The target is a KOW domain-containing protein from Dibbivirus.

Target sequence: MSTVLIKAQNGVTVAVTVGQKIRYMKPGMFNGKFGQIVDITPDGMAVIKFEGVNHNQTLNPENMVAA

Starting minibinder: SVENSIAMRHMPPAQRPAFRQAIRMIRRAARKSRGRNRRLIRRVVRILLRARNMRRALRRAIRLLERRGDPGLDPVISVLEALDEVVERSEAND

Backbone model:
């Protein structure tokens, strides 16, 4: 099962996989939104199902925080 | 490049996204560092890219940075420890 690295709330880098909760932290439409990782692409992007958003979003895990 | 590295060729596919990401994060840290810290971080990148045994390479890299003792290296050590967990989990599932 593939994993990606994101930052925990205390600033420490952690490994996460499908099923883990995240908060997106990049200015724009999804900033501050909570979601769940539903897939990890071969190139290391995370596919997120955001709360209240119908379509999954493929986003860079470097912009995510473990929730 | 990371894709042509010895490490990538020996690496199980499940570890590749985290490895690629870790190298990118560590290279970014090198660009933000100066002097001895920058040189040490660049050496860590080379150690990882040339690794045939990733757990051993990560241990060596962490010791190298811990020996320096500079708190400014803690973010790089954190990335290395996270990658070590990825490798450990992958090996445990075999």
């Amino acid at each position: 099962m593939s994993t990606v690295l994101i930052k925990a709330q205390n600033g420490v880098t952690v490994a996460v996989t499908v099923g883990q909760k995240i908060r997106y932290m990049k200015p724009g439409m999804f900033n501050g939104k909570f979601g769940q990782i539903v897939d990890i692409t071969p190139d290391g992007m995370a596919v997120i199902k955001f709360e209240g958003v119908n379509h999954n979003q493929t986003l860079n895990p470097e912009n995510m925080v473990a929730a | 490049s990371v894709e042509n590295s010895i490490a990538m060729r020996h690496m199980p596919p499940a570890q590749r996204p985290a490895f690629r990401q870790a190298i990118r994060m560590i290279r970014r840290a090198a660009r933000k560092s100066r002097g001895r810290n920058r040189r040490l971080i660049r050496r860590v990148v080379r150690i990882l890219l040339r690794a045939r045994n990733m757990r051993r390479a990560l241990r060596r890299a962490i010791r190298l940075l811990e020996r320096r003792g500079d708190p400014g290296l803690d973010p790089v050590i954190s990335v290395l420890e996270a990658l070590d967990e990825v490798v450990e989990r992958s090996e445990a599932n075999d």

All structures and binding effects here are computed predictions, not measurements.

Is the binder variant Arg24→Gly/Val79→Ala predicted to strengthen or weaken binding? Arg24, in helix 2, grazes target Asn60 and Glu62; Val79, in helix 5, rests against target Thr13.

Prediction: Weaken it, so the starting design remains the incumbent, the best so far. No reliable bound structure emerges. Glycine may loosen the helix, or alanine may sacrifice packing.

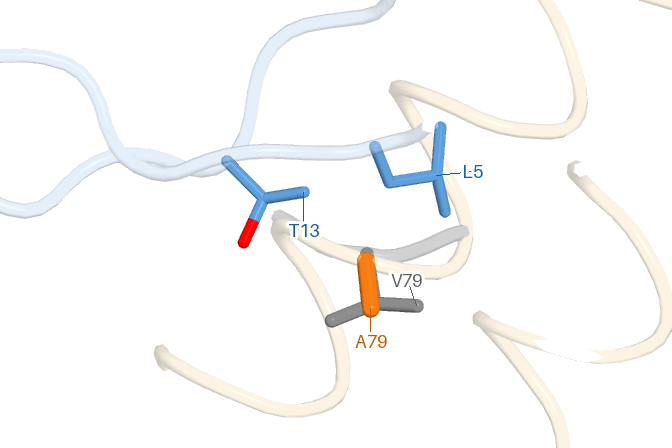
Val79→Ala near target Leu5 and Thr13, with the old side chain gray, the new one orange and target residues blue. Each close-up shows one of several predicted models, with close polar atoms joined by dashes; only those that persist from model to model count as bonds in the text.

What's the verdict on Met25→Phe/Val86→Leu? Binder Met25 lies against target Leu5, and binder Val86 against target Thr3.

Prediction: Unfavourable, with weaker binding expected. The binder cannot be placed with confidence; either larger side chain might crowd the interface.

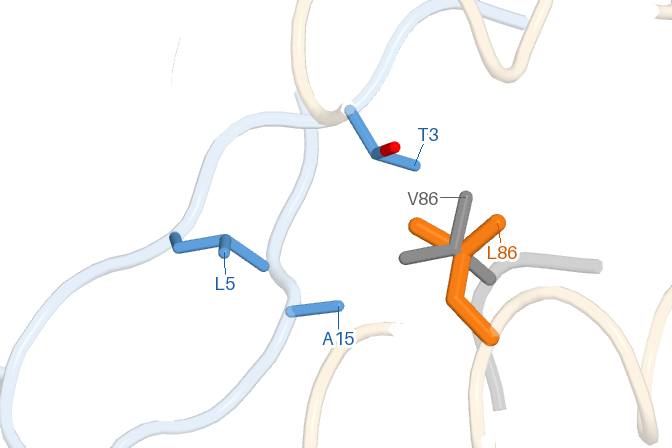
Val86→Leu beside target Thr3, Leu5 and Ala15.

Would you expect Ala14→Val/Ala22→Met to destabilise the complex? In helix 2, Ala14 brushes the target's first three residues, and Ala22 brushes its Leu5.

Prediction: Yes, the complex is likely destabilised. Its geometry becomes uncertain, leaving no contacts to explain why.

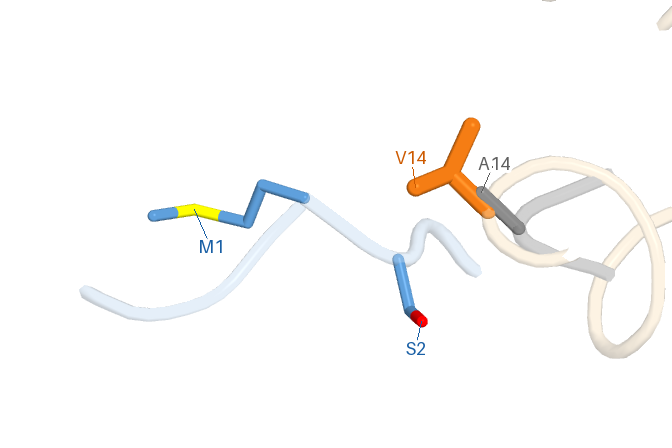
Ala14→Val beside target Met1 and Ser2.

Gain, loss or no change from Arg28→Tyr/Val86→Leu? Binder Arg28 forms a salt bridge with target Glu62, while binder Val86 meets target Thr3.

Prediction: Loss, with no dependable binding mode. Neutral tyrosine cannot keep a salt bridge, but Val86→Leu, now in two losing variants, may also contribute.

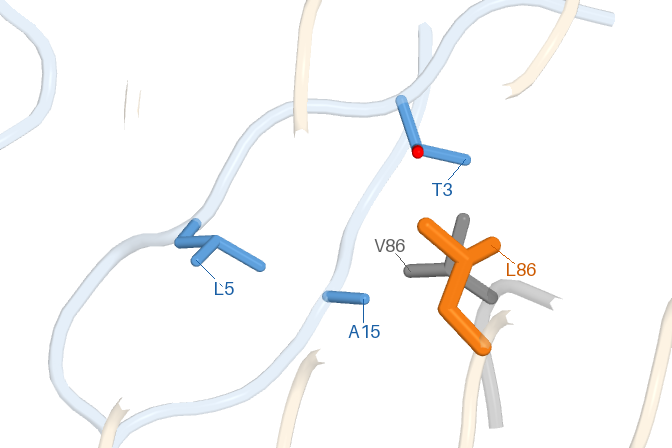
Val86→Leu with target Thr3, Leu5 and Ala15.

Is the Ala14→Ser/Pro17→Arg variant expected to hold the target more tightly? Binder Ala14 skims the target's N-terminus, and binder Pro17 lightly touches several target residues, including Ile40 and Pro42.

Prediction: Seemingly not; its modelled grip loosens. No clear placement emerges. A long, charged arginine may suit this spot less than compact proline, though serine's effect is not separated.

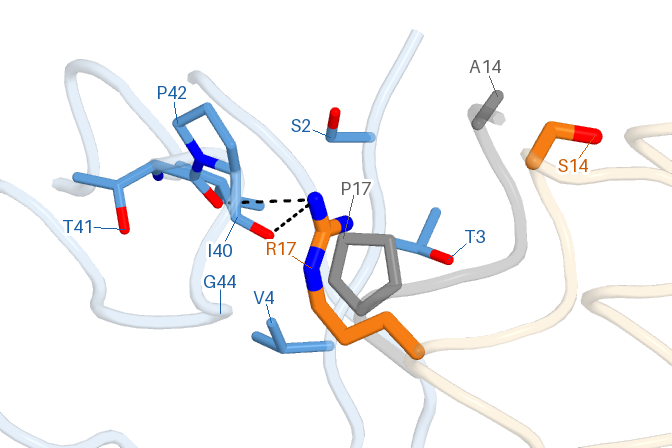
Ala14→Ser/Pro17→Arg near target Ser2, Thr3, Ile40 and Pro42.

Is Ala18→Val predicted to make this a weaker binder? Ala18, in helix 2, sits against Leu5 on a target strand.

Prediction: No, a far stronger one, which becomes the incumbent. Valine reaches target Thr3 and Val4 as well as Leu5. Binder Pro17 gains packing with target Pro42, binder Gln21 with target Pro61, and binder Arg24 hydrogen-bonds to the backbone of target Asp43, although binder Val79 loses its packing with target Thr13. This lone mutation earns the credit: its two extra methyl groups probably fill spare space and seat the whole helix better.

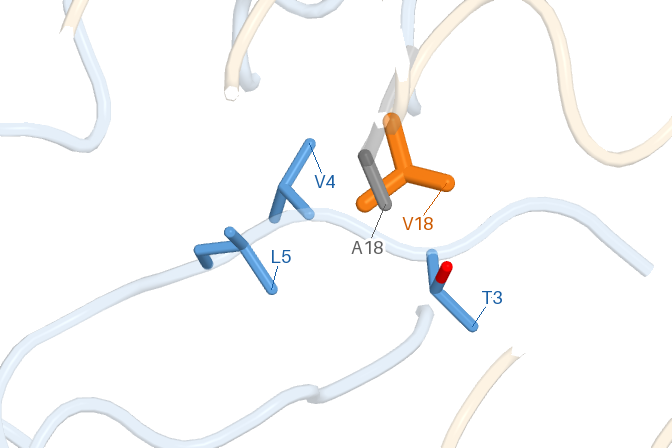
Ala18→Val against target Thr3, Val4 and Leu5.

Is Met8→Glu/Ala14→Thr predicted to strengthen or weaken binding? Met8, in helix 1, has no lasting target contact; binder Ala14 just reaches target Ser2.

Prediction: Strengthen it, and both mutations carry forward. Thr14 settles against target Met1, while Glu8 stays off the interface. Binder Ala82 gains target Leu5, and binder Met25 loses target Glu62. Threonine's new contact may help, but its effect is not isolated, and similarly sized valine was part of an earlier losing pair.

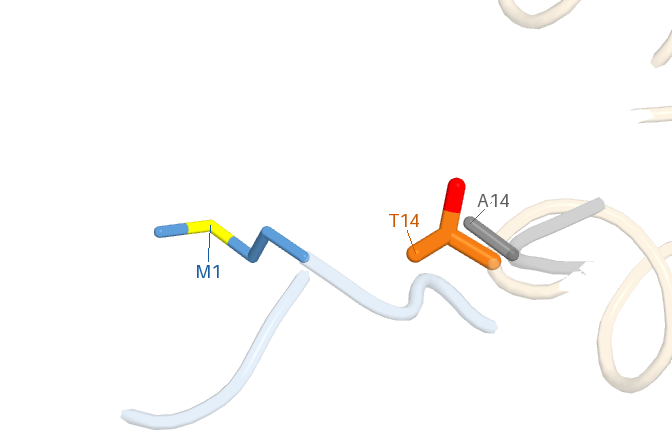
Ala14→Thr beside target Met1.

What's the verdict on Arg20→Gln/Ala22→Gly? Binder Arg20 hydrogen-bonds to the backbone of target Pro42 and leans on target Asp43; binder Ala22 grazes target Leu5.

Prediction: Strongly unfavourable, with much weaker binding expected. Gln20 holds no steady contact, while Gly22 still grazes target Leu5. Binder Thr14 and Pro17 lose their packing on target Met1 and Pro42, despite new hydrogen bonds from binder Gln15 to target Met1 and Thr3. Releasing the target loop, softening the helix with glycine, or both could be responsible.

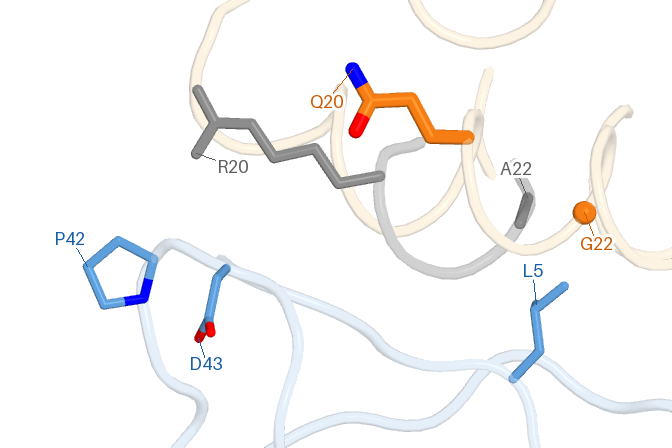
Arg20→Gln/Ala22→Gly with target Leu5, Pro42 and Asp43.

Would you expect Arg24→Pro to destabilise the complex? Binder Arg24 hydrogen-bonds to the target backbone at Asp43 and Gly44.

Prediction: Yes, likely severely, and no trustworthy bound arrangement remains. Proline cannot donate those hydrogen bonds and probably distorts helix 2 as well.

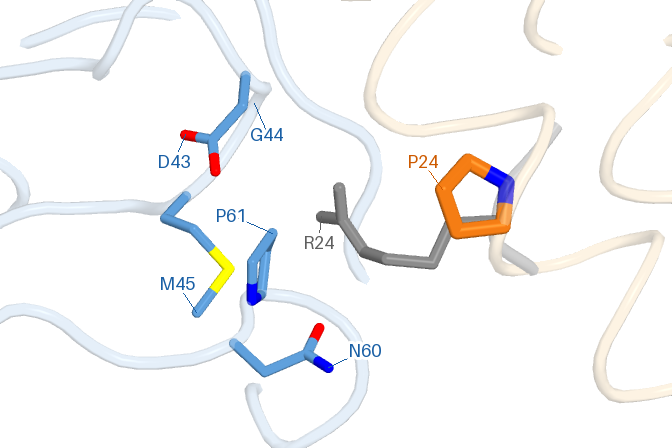
Arg24→Pro overlaid on the incumbent's pose, near target Asp43, Gly44 and Asn60.

Gain, loss or no change from Gln21→Lys/Ala82→Leu? Binder Gln21 nestles among target Val4, Leu5 and Pro61, hydrogen-bonding to that leucine's backbone. Binder Ala82 contacts target Leu5 and Thr13.

Prediction: A large loss, leaving the binder's position unresolved. Lysine may replace a snug neutral amide poorly, and leucine may be too bulky.

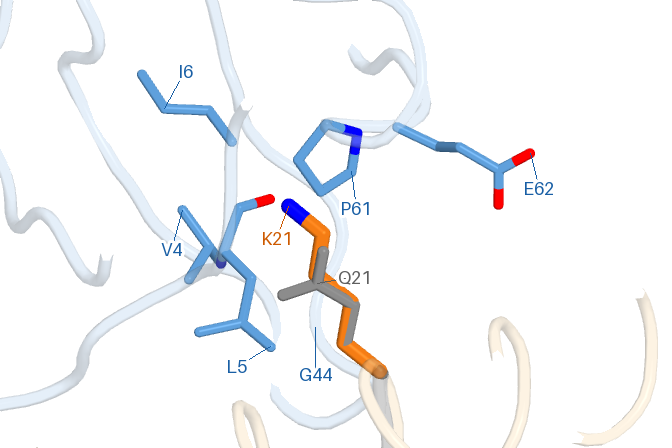
Gln21→Lys overlaid on the incumbent's pose, near target Val4, Leu5 and Pro61.

Is Arg20→His/Gln21→Arg/Arg24→Ser/Arg89→Lys expected to tighten the binder's hold? Binder Arg20 and Arg24 bond to the target backbone from Pro42 to Gly44, and binder Gln21 to that of target Leu5. Binder Arg89 brushes target Ala15.

Prediction: Seemingly not; its modelled grip loosens greatly. The binder shifts, and its His20, Ser24 and Lys89 make no stable contacts, although its Arg21 keeps the bond to target Leu5. Serine is probably too short to reach the loop, but four simultaneous mutations obscure the cause.

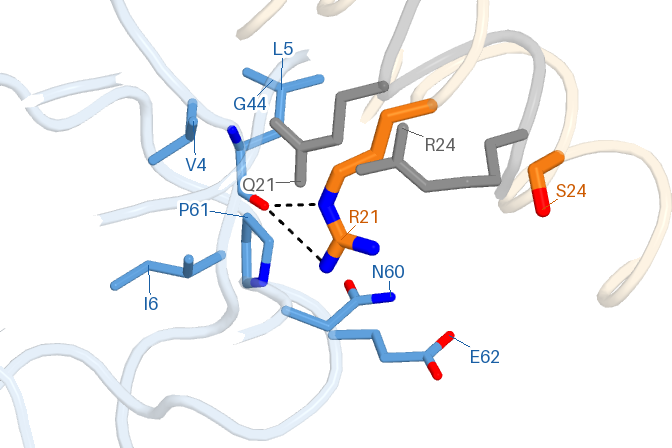
Gln21→Arg/Arg24→Ser near target Leu5, Gly44, Pro61 and Glu62.

Is Arg36→Ala/Ala82→Val predicted to make this a weaker binder? Arg36, in helix 3, lacks a steady target contact; binder Ala82 touches target Leu5 and Thr13.

Prediction: No, a stronger one, and the new incumbent. Val82 keeps only target Thr13. Binder Pro17 gains target Ile40, while target Glu62 gains a salt bridge from binder Arg24 and packing from binder Met25. Binder Val18 loses target Val4, and binder Ser78 its hydrogen bond to target Thr13. Valine's modest bulk may adjust how the helices sit, though Arg36→Ala could contribute.

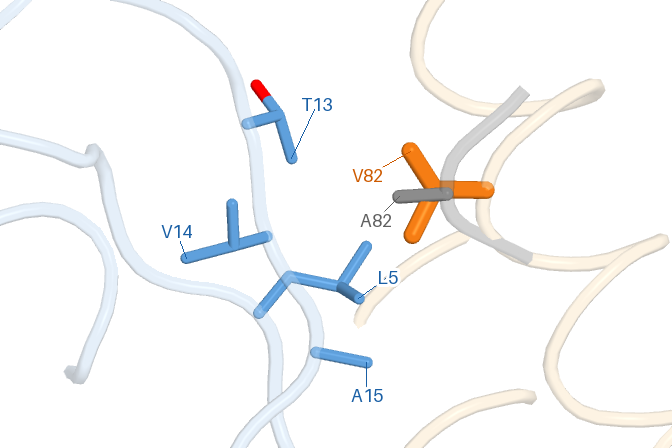
Ala82→Val beside target Leu5, Thr13, Val14 and Ala15.

Is Arg24→Gln predicted to strengthen or weaken binding? Binder Arg24 now combines backbone hydrogen bonds to target Asp43 and Gly44 with a salt bridge to target Glu62.

Prediction: Weaken it sharply, with no convincing complex. Glutamine suits helices, so this result and the proline variant together suggest that arginine's reach, charge and hydrogen-bond donors matter beyond helix stability.

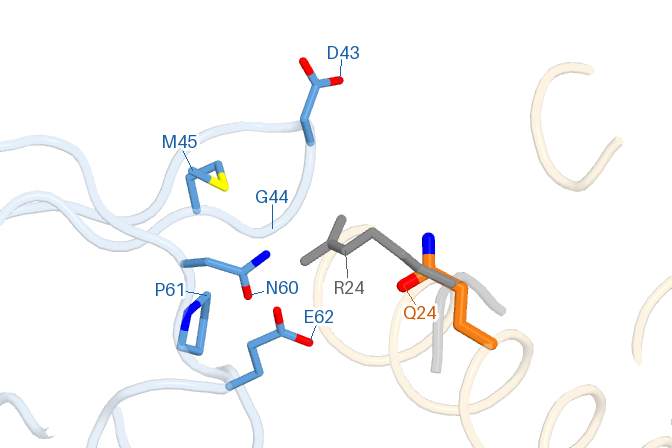
Arg24→Gln overlaid on the incumbent's pose, near target Asp43, Gly44 and Glu62.

What's the verdict on Arg16→Gly/Pro17→Ala? Binder Arg16 skims target Pro42, while binder Pro17 fits against target Ile40 and Pro42.

Prediction: Strongly unfavourable, with much weaker binding expected and no settled placement. Losing the proline ring may remove useful nonpolar contact, and glycine may fray the helix.

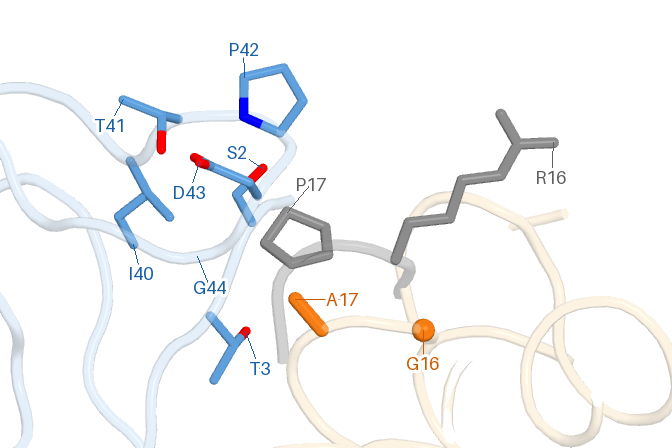
Arg16→Gly/Pro17→Ala near target Thr3, Ile40 and Pro42.

Would you expect Pro12→Lys/Arg20→His/Arg28→Lys/Asp74→Ala to destabilise the complex? Binder Arg20 engages target Pro42 and Asp43, and binder Arg28 pairs with target Glu62. Neither Pro12, in a binder loop, nor Asp74, in helix 5, holds a target contact.

Prediction: No, the complex is likely stabilised, and all four mutations join the incumbent. His20 rests on target Asp43 without arginine's backbone bond, and Lys28 preserves the salt bridge. Binder Val18 loses target Thr3, and binder Arg24 and Met25 lose target Glu62. These contacts do not explain the gain.

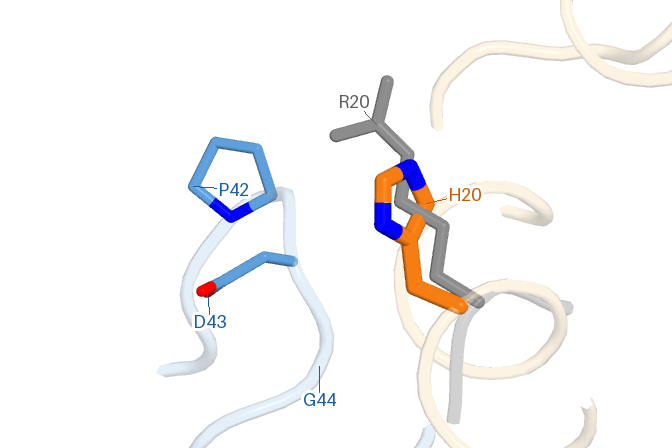
Arg20→His beside target Pro42, Asp43 and Gly44.

Gain, loss or no change from Gln21→Glu/Val79→Lys? Binder Gln21 hydrogen-bonds to the backbone of target Leu5 and lies against that residue and target Pro61. Binder Val79 only grazes target Leu5.

Prediction: A large loss, without a credible bound structure. Glutamate lacks the amide's hydrogen-bond donor and may be repelled by target Glu62; the lysine could also contribute.

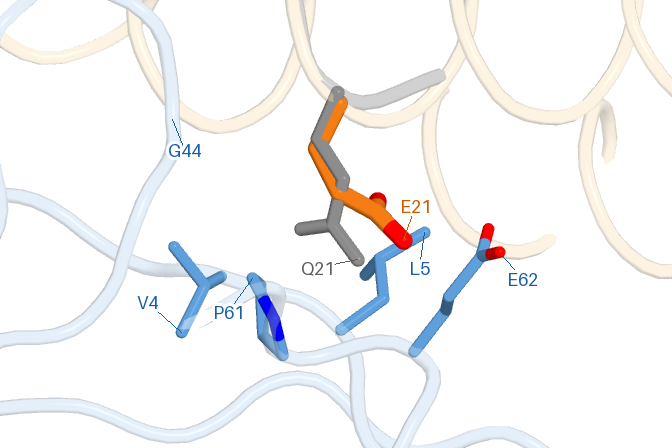
Gln21→Glu overlaid on the incumbent's pose, near target Leu5, Pro61 and Glu62.

The best design overall carries Met8→Glu/Pro12→Lys/Ala14→Thr/Ala18→Val/Arg20→His/Arg28→Lys/Arg36→Ala/Asp74→Ala/Ala82→Val. It is predicted to bind far better than the start, with a confidently modelled interface.

Final sequence: SVENSIAERHMKPTQRPVFHQAIRMIRKAARKSRGANRRLIRRVVRILLRARNMRRALRRAIRLLERRGDPGLAPVISVLEVLDEVVERSEAND

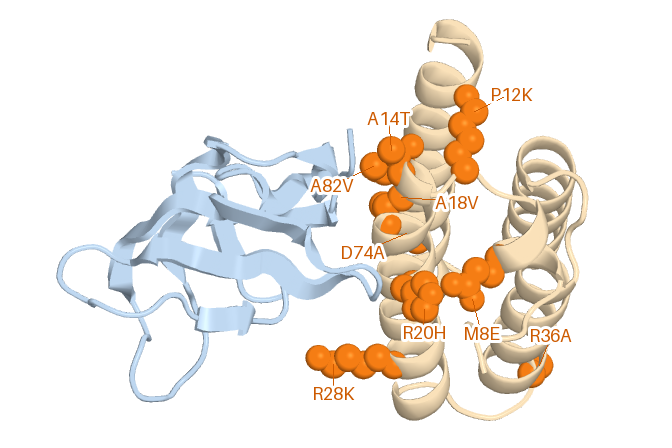
The final complex, with the target pale blue, the binder pale orange and side chains that differ from the start as orange spheres.

For this target, the predictions favour an interface carried by binder helix 2. The clearest evidence supports a compact, branched valine at position 18 against target Leu5, and arginine at 24 bonding to the backbone of target Asp43 and Gly44. Combined mutations suggest keeping proline at 17 against target Ile40 and Pro42, neutral glutamine at 21 for the backbone of target Leu5, and a positive charge at 28 for target Glu62. Support comes from threonine at 14 on target Met1, arginine or histidine at 20 on target Asp43, and valine at 82, in helix 5, on target Thr13.

The predictions argue most directly against replacing binder Arg24. More tentatively, since these changes never come alone, they disfavour a charge at 21, glycine in helix 2, and larger side chains such as phenylalanine at 25 or leucine at 82 or 86.